# Editing an antibody Fv against a Natrialbaceae TRAM domain protein

The target is a TRAM domain-containing protein from Natrialbaceae.

Target sequence: MTELTIPRDAGTEEASALVKEHVAVGDKVEIREADRTGGDDVAMTGEVTGIEPGYLELDGQSPKNGSPRYDEIRTVTRVDAETGGH

Starting Fv: VH: QVQLVQSGAEVRKPGASVTVSCKTSGYNSDKHAIVWVRQAPGQGLEWMGVISPSGTLRYFAQKFKGRVTLTRDTSTSTVFMELSSLRSDDTAIYYCARMPNEPEDYANEDLGPFWGQGTLVTVSS VL: DIVMTQSPLSLPVTPGEAASISCRSSQSLLDKKGYNYLDWYLQKPGQSPQLLIYLASNRYTGVPHRFSGSGSGTEFTLKISRVEAEDVGVYYCMQDYFRYTFGQGTKVEIK

Folding the sequences together gives this model.
Amino acid sequence: MTELTIPRDAGTEEASALVKEHVAVGDKVEIREADRTGGDDVAMTGEVTGIEPGYLELDGQSPKNGSPRYDEIRTVTRVDAETGGH
Amino acid sequence: QVQLVQSGAEVRKPGASVTVSCKTSGYNSDKHAIVWVRQAPGQGLEWMGVISPSGTLRYFAQKFKGRVTLTRDTSTSTVFMELSSLRSDDTAIYYCARMPNEPEDYANEDLGPFWGQGTLVTVSS
Amino acid sequence: DIVMTQSPLSLPVTPGEAASISCRSSQSLLDKKGYNYLDWYLQKPGQSPQLLIYLASNRYTGVPHRFSGSGSGTEFTLKISRVEAEDVGVYYCMQDYFRYTFGQGTKVEIK
């Protein structure tokens, strides 16, 4: 499992480039939001179904329905061969 | 054919919690995201949050983070919205809706949008 | 959050007159494919919202041709060419470029 942390001051284009180098379509990922102010934010999980110019498509959903835009991502963690094993 | 049927009206005291259910039926009813919108008396529509078909992707308006929980039971095609720490200004009609996912979906009437009938939640001291 | 601002908030009209409602977003709603993620809804008294116009300019199925939408980016307009009594209600613009945000609503009344 590999975690990418987006720099707090990254713009959308820099965040997009980092995510595009970190994940591929078919990867299962865990996402945590930028600018969280609570300790225990629930991470989101999903399968990457698209790597769009402005957002990371998870589970076939558009941004209105759950998929994160790059500028709202703090971390992306790939969940490798272990994802089905827990 | 697609229907969203919500649970009945609720009355609660401040500080309590309430759960509103939204049962979907019809074409691929469990394969779509569900959006929650509320409307206080005499006020406009206010988006609360969205839950994906699998239930693992959930987003909430900033105003409701920490107080709203969305869950999904795919075996009954039902989504649950729980609002906690109720205040009198949470009195509103709460709607669930099934929204088109992609621009191309609007051309297919089976993909929505579809709205539930609304559920009145009254919070009184 | 994307803020949606409608004007006017109240619009009394005479039957047969044209009506125009504007909506401004705090961010562009236009994507790379050329879609503007702006919908128009009507909420008639006592009813759930119903879709009129999707993606800025497309009439939804069953919507009368007197309704039209235009605009791009941050500024959008809904026009009703000849207002009828059944058009009474509150009109909302809604963006779904990122999550969902409604405008404040424009109450259209016949007088």
């Amino acid at each position: 499992m590999t975690e990418l942390t987006i720099p707090r001051d990254a713009g959308t284009e820099e965040a997009s480039a980092l995510v595009k180098e970190h994940v591929a379509v078919g990867d299962k990922v865990e996402i945590r939001e930028a600018d969280r102010t609570g300790g225990d934010d629930v991470a989101m999980t999903g399968e990457v179904t698209g790597i769009e110019p402005g957002y990371l498509e998870l589970d076939g959903q558009s941004p209105k329905n759950g998929s994160p835009r790059y500028d709202e991502i703090r971390t992306v963690t790939r969940v490798d061969a272990e994802t089905g094993g827990h | 054919q697609v229907q969203l049927v919500q649970s009945g009206a609720e009355v609660r005291k401040p500080g309590a919690s309430v759960t509103v259910s939204c049962k979907t039926s019809g074409y691929n009813s469990d394969k779509h995201a569900i959006v929650w919108v509320r409307q206080a008396p005499g006020q406009g529509l206010e988006w609360m949050g969205v839950i994906s078909p699998s239930g693992t992707l959930r987003y909430f308006a900033q105003k409701f983070k920490g107080r709203v929980t969305l869950t999904r039971d795919t075996s009954t095609s039902t989504v649950f919205m729980e609002l906690s720490s109720l205040r009198s200004d949470d009195t509103a009609i709460y709607y669930c809706a099934r929204m088109p996912n992609e621009p191309e979906d609007y051309a297919n009437e089976d993909l929505g949008p579809f709205w539930g009938q609304g559920t009145l939640v009254t919070v009184s001291s | 959050d994307i803020v949606m601002t409608q004007s006017p908030l109240s619009l009394p009209v005479t039957p047969g007159e044209a009506a125009s409602i504007s909506c401004r977003s705090s961010q562009s709603l236009l994507d790379k494919k050329g879609y503007n993620y702006l919908d128009w809804y009507l909420q008639k008294p006592g009813q759930s919202p119903q879709l009129l116009i999707y993606l800025a300019s497309n009439r939804y199925t069953g919507v009368p041709h007197r309704f039209s939408g235009s605009g791009s980016g941050t500024e959008f307009t809904l026009k009703i060419s000849r207002v009828e009594a059944e058009d009474v209600g509150v009109y909302y613009c809604m963006q779904d470029y990122f999550r969902y945000t409604f405008g404040q609503g424009t109450k259209v009344e016949i007088k």

None of these binders has been made or assayed, so every structure and outcome is a computed prediction.

## CDR-H3 and CDR-L3

Round 1 pairs H:Y106→D with L:Y97→N (H: and L: mark the Fv's heavy and light chains, target residues have no prefix, and each chain is numbered sequentially). The predicted consequence for complex formation is essentially no difference. H:Y106 only grazes K64, and the aspartate finds no lasting partner. L:Y97 rests against R69 and hydrogen bonds to it through its backbone, while the asparagine hardly reaches it. Neither tyrosine looks essential, although opposing effects could cancel. The starting Fv remains the parent, meaning the best design so far, on which the next edits are made.

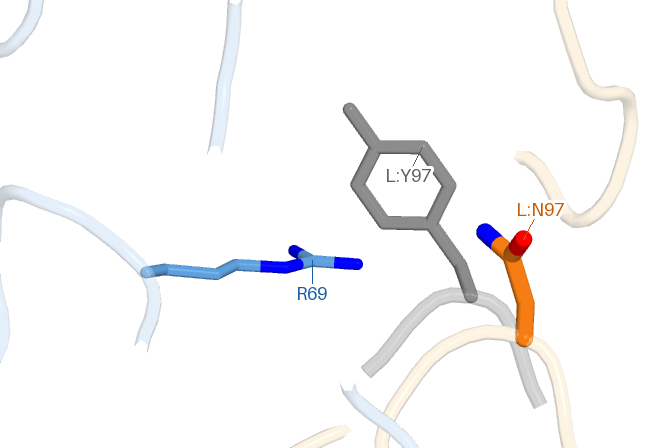
L:Y97→N beside R69, with the old side chain in gray, the new one in orange and the target in blue. Dashes in these pictures mark polar contacts in a single prediction; a bond that most other predictions lack is treated as absent in the text.

Round 2 applies H:S54→K in CDR-H2, and predicted binding is enhanced. The serine only brushes D59, whereas the lysine forms a salt bridge with it. A longer, positively charged side chain presumably suits a carboxylate that serine is too short to engage. This variant becomes the parent.

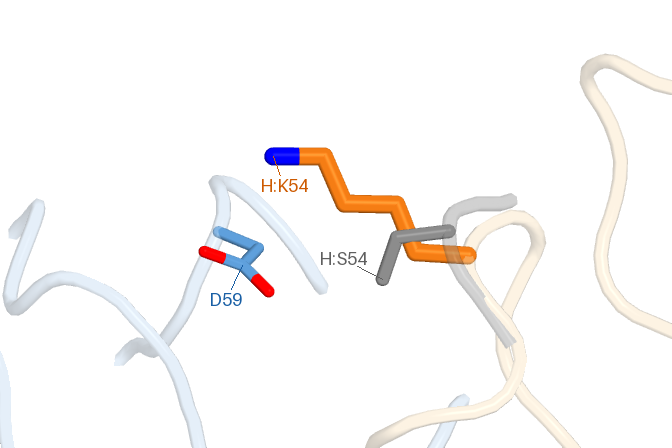
H:S54→K beside target residue D59.

In round 3, H:N101→L in CDR-H3 sharply lowers predicted binding. The asparagine hydrogen bonds to N65, while the leucine makes only glancing contact with Q61, K64 and N65. Leucine is similar in size, but its side chain can neither donate nor accept a hydrogen bond, which probably makes it a poor match for this polar loop. The parent stays.

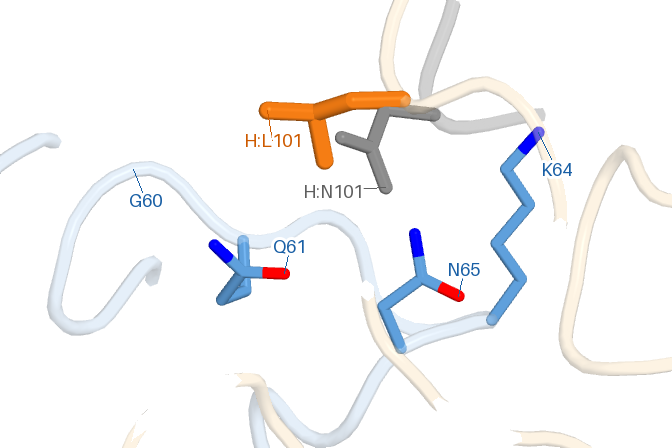
H:N101→L with target residues G60, Q61, K64 and N65.

## CDR-H2 and CDR-L1

Round 4 sets H:R58→T with L:Y37→Q against the parent, and the variant is predicted to bind tighter. H:R58 skims E33, V42, A43 and M44, and the threonine skims just V42 and M44. Position L:37 has no persistent target contact with either side chain. The contacts don't explain the gain, and neither edit can be credited alone. Both pass into the new parent.

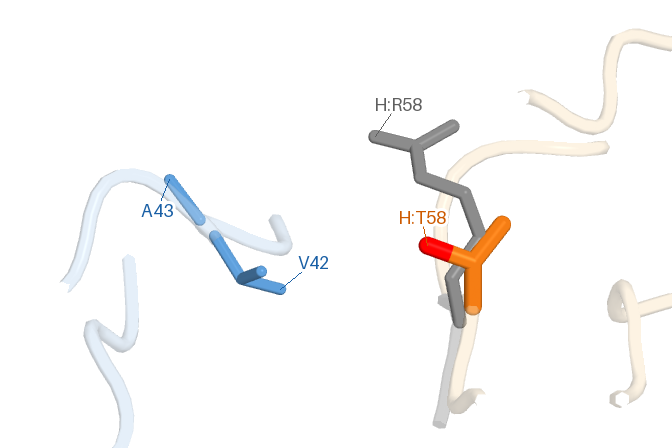
H:R58→T near target residues V42 and A43.

## Along the target loop from D59 to R69

Round 5 combines H:A33→D with L:Y100→E, and the Fv's modelled hold on the target is far weaker. In the parent, H:A33 of CDR-H1 sits against N65 and L:Y100 of CDR-L3 lies against K64. The variant has no reliable placement on the target, so its contacts can't be read. Glutamate near a lysine sounds attractive, but putting carboxylates into packed positions may cost more in lost hydration than any new pairing repays. Both edits are dropped.

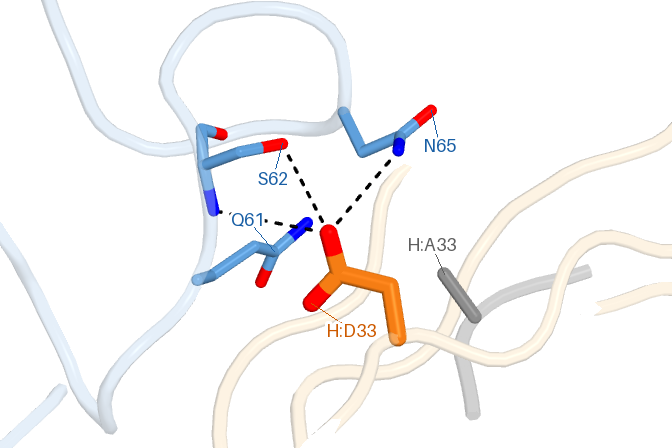
H:A33→D with target residues Q61, S62 and N65.

Round 6 makes the reversion H:K54→S, and predicted affinity is compromised. The salt bridge to D59 gives way to a faint touch. New contacts elsewhere, L:R99 against K64 and a hydrogen bond from L:Y100 to N65, evidently don't compensate. This position has now been changed alone in both directions, and both results favor lysine, which the parent keeps.

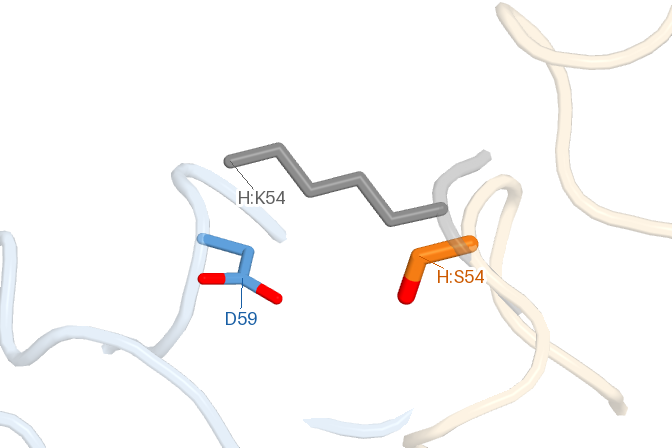
H:K54→S beside target residue D59.

Round 7 brings H:V50→D and L:F98→Y, and the computed consequence for complex formation is a large loss. H:V50 nestles against K64 and N65, but the aspartate scarcely meets either. At L:98, the aromatic ring moves from R69 to E72. The Fv also shifts on the target, and L:R99 loses its contacts with P63 and its salt bridge to E72. Replacing a nonpolar packing residue with a charge is a plausible cause, though the tyrosine may contribute. Neither edit is kept.

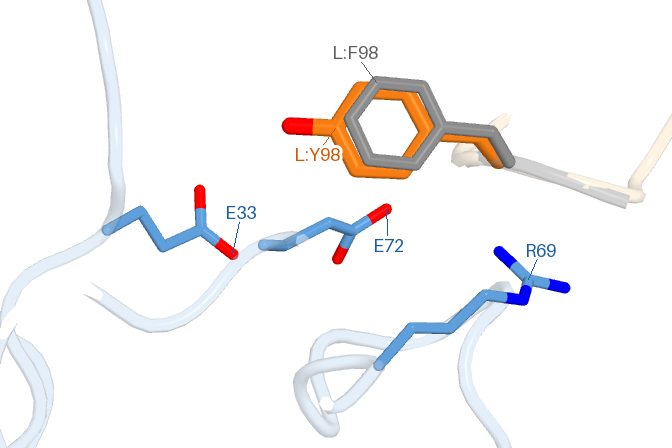
L:F98→Y with target residues E33, R69 and E72, the parent overlaid on the variant's pose.

With H:A33→L and H:N101→Q applied in round 8, binding is expected to be greatly reduced. Both original residues meet N65, the alanine by packing and the asparagine by a hydrogen bond. No trustworthy arrangement emerges for the variant. Enlarging two side chains around one target residue could crowd it, but this round alone can't apportion the damage. The parent is unchanged.

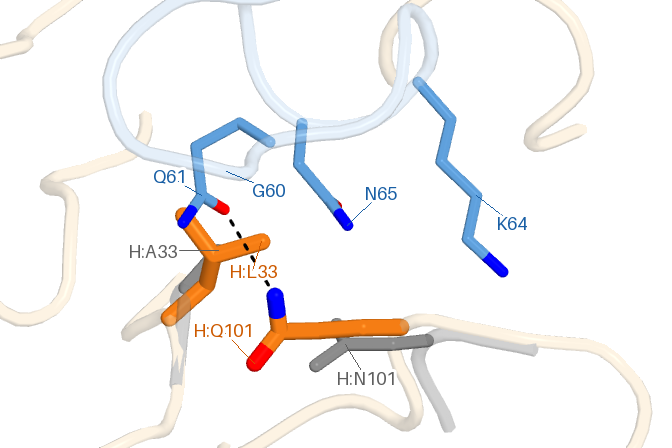
H:N101→Q and H:A33→L with target residues G60, Q61, K64 and N65.

In round 9, H:N101→Q together with L:F98→D raises predicted binding. The glutamine preserves the hydrogen bond to N65, and the aspartate replaces ring packing against R69 with a salt bridge. Elsewhere, H:K54 settles against D59 and L:R99 against K64, although L:R99 also comes near the like-charged R69 and H:P100 loses its backbone hydrogen bond to K64. Both edits enter the parent.

The new salt bridge is an appealing explanation, but it isn't isolated. Glutamine at H:101 does appear tolerable, which makes the leucine at H:33 the likelier problem in round 8.

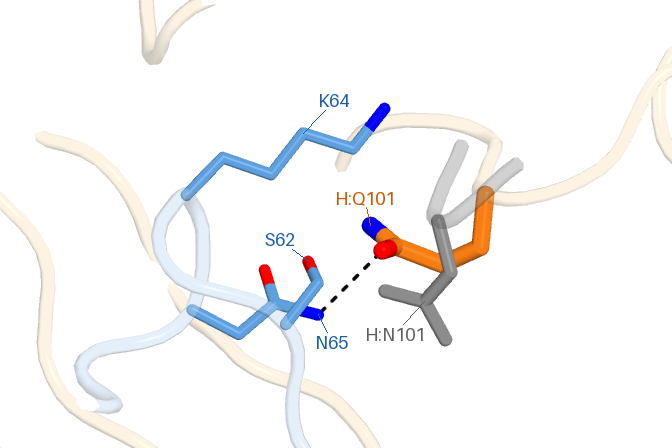
H:N101→Q with target residues S62, K64 and N65.

## CDR-H2 and the neighboring loops

Round 10 compares H:L57→Y plus L:D96→K with the parent, and the variant is predicted to bind much more weakly. H:L57 fits among M44, L58, Q61 and G66, while L:D96 forms a salt bridge with K64. The variant's position on the target is too uncertain to interpret. Reversing the charge probably sets lysine against lysine, and tyrosine may be too bulky for the leucine's site. Both edits are discarded.

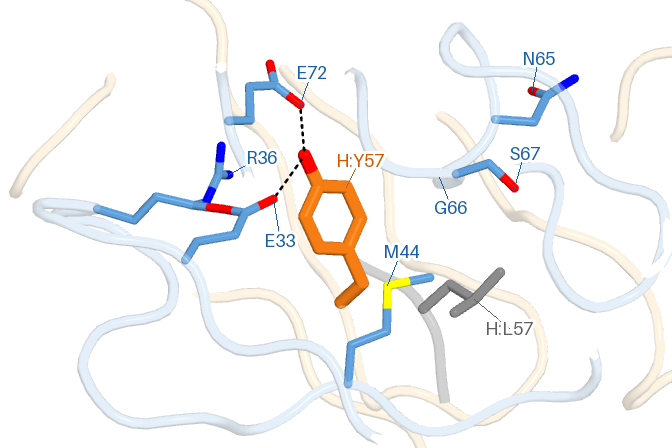
H:L57→Y with target residues including M44, N65, G66 and S67.

In round 11, the H:P53→L and H:L57→F variant has a far weaker computed hold on the target. The proline leans on Q61, whereas its replacement makes no stable contact. The phenylalanine keeps the old leucine's partners, adds D59 and N65, and forms a backbone hydrogen bond to D59. However, the Fv shifts: H:A33 leaves N65, H:V50 leaves K64, and H:K54 trades D59 for E47. Extra contacts at one residue can apparently come at the expense of the wider fit. The parent stands.

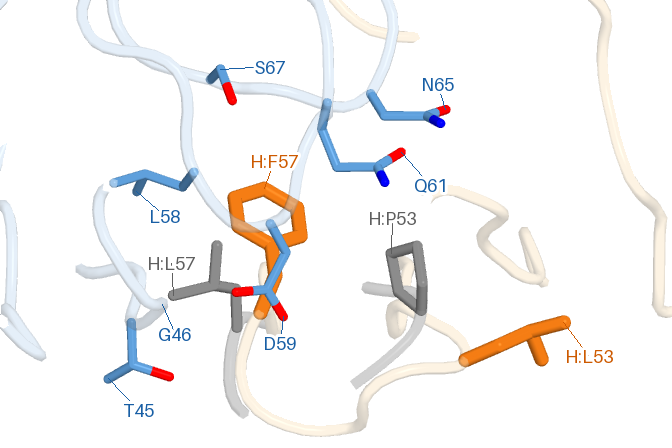
H:L57→F and H:P53→L with target residues including L58, D59, Q61 and N65, the parent overlaid on the variant's pose.

Round 12 tries H:S52→E with H:K54→F, and predicted affinity is severely compromised. H:S52 lies at the fringe of Q61 and N65, and H:K54 both packs and pairs with D59. The variant yields no dependable model of the complex. Phenylalanine cannot supply that salt bridge, and glutamate adds bulk and negative charge to a loop facing an aspartate, so both may hurt. Neither is carried forward.

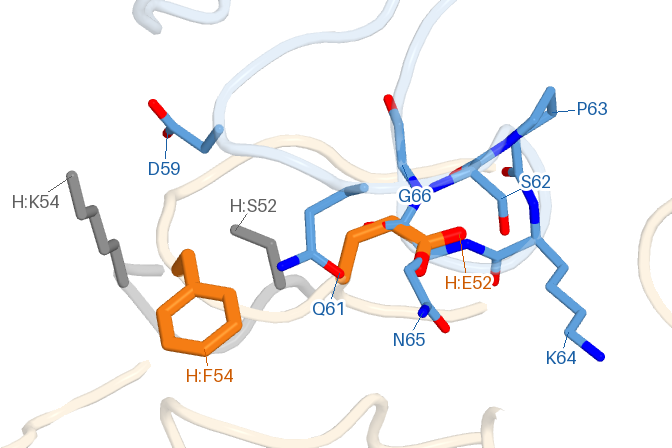
H:K54→F and H:S52→E with target residues D59 and Q61 through G66, the variant overlaid on the parent's pose.

Round 13 joins H:T56→S to the reversion L:D98→F, and the predicted consequence for complex formation is a loss. Serine retains threonine's hydrogen bonds to the T45 backbone and adds one to D59. Phenylalanine lies against P63 and R69 but gives up the salt bridge. Together with round 9, this suggests that R69 is better served by an acid than by a ring, though losing threonine's methyl group could also matter. The parent keeps H:T56 and L:D98.

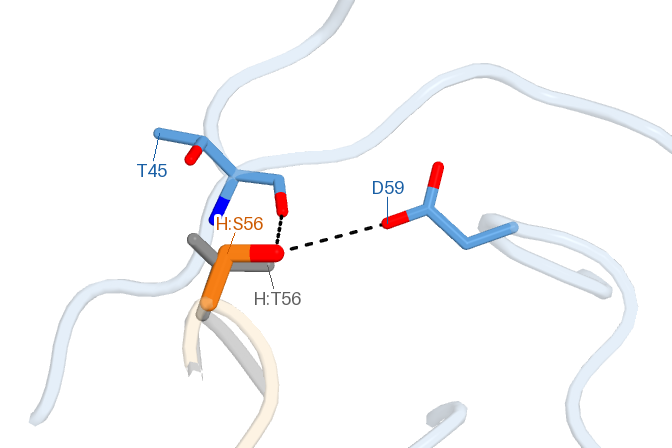
H:T56→S with target residues T45 and D59.

With H:A33→H and H:P100→I applied in round 14, modelled binding is greatly reduced. The alanine sits against N65, while the proline only just reaches K64. The variant can't be placed with confidence. Aspartate, leucine and histidine at H:33 have all accompanied large losses, which fits a site with little spare room, although each came with a second edit. The parent is retained.

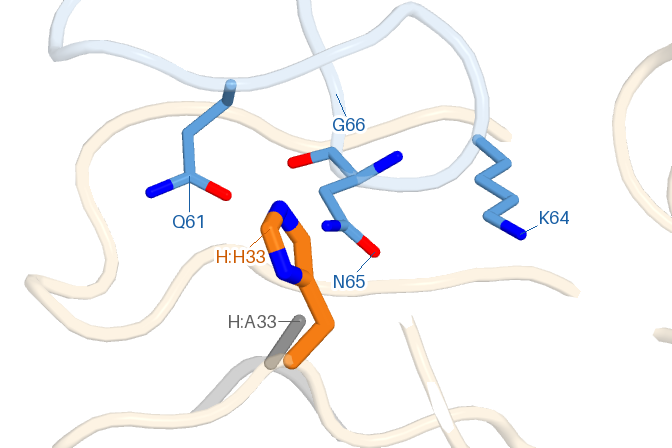
H:A33→H with target residues Q61, K64, N65 and G66, the variant overlaid on the parent's pose.

In round 15, H:L57→I with L:D98→Q steeply lowers predicted binding. The isoleucine contacts L58 and D59 but loses M44, Q61 and G66. The glutamine hydrogen bonds to and rests against E72, in place of the salt bridge to R69. The Fv shifts, and H:K54 loses its bridge to D59 as well. Branching closer to the backbone at H:57, the lost charge at L:98, or both could be responsible. Neither edit is adopted.

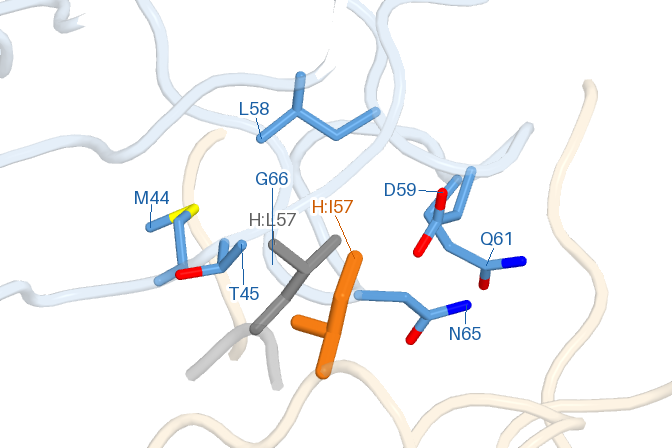
H:L57→I with target residues including M44, L58, D59, Q61 and G66.

## The whole interface

The best design is the round 9 variant, which is predicted to bind far better than the starting Fv. It carries H:S54→K, H:R58→T, H:N101→Q, L:Y37→Q and L:F98→D.

Final Fv: VH: QVQLVQSGAEVRKPGASVTVSCKTSGYNSDKHAIVWVRQAPGQGLEWMGVISPKGTLTYFAQKFKGRVTLTRDTSTSTVFMELSSLRSDDTAIYYCARMPQEPEDYANEDLGPFWGQGTLVTVSS VL: DIVMTQSPLSLPVTPGEAASISCRSSQSLLDKKGYNQLDWYLQKPGQSPQLLIYLASNRYTGVPHRFSGSGSGTEFTLKISRVEAEDVGVYYCMQDYDRYTFGQGTKVEIK

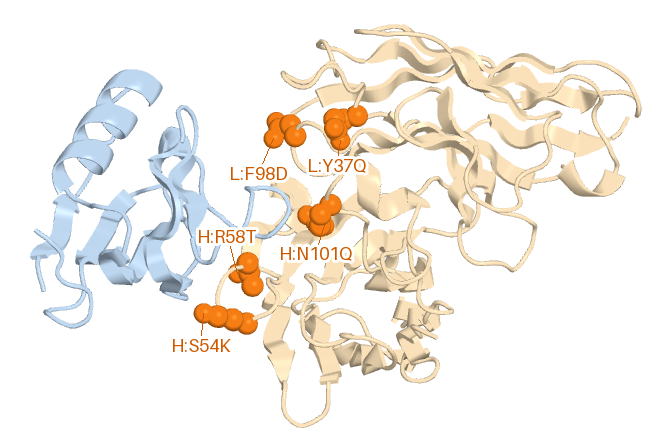
The final complex, with the target in pale blue, the Fv in pale orange and the side chains that differ from the start as orange spheres.

The predictions favor a binder that complements the charges along the target's D59 to R69 stretch: lysine at H:54 for D59, aspartate at L:96 for K64, and aspartate at L:98 for R69. The lysine has the firmest support, because it is the only one of these changed alone. In the confidently modelled final complex, L:R99 and H:Y59 also engage E72, and H:T56 hydrogen bonds to the T45 backbone.

Around K64 and N65, the predictions favor an amide side chain at H:101, a small residue at H:33, and uncharged packing from H:V50 and L:Y100. Near Q61 they favor proline at H:53 and leucine at H:57, which also reaches M44 and L58. The changes to avoid, inferred mostly from paired edits, are extra bulk at H:33, a different shape at H:57, a nonpolar side chain at H:101, acids in the packed positions, and anything that removes or reverses the matched charges.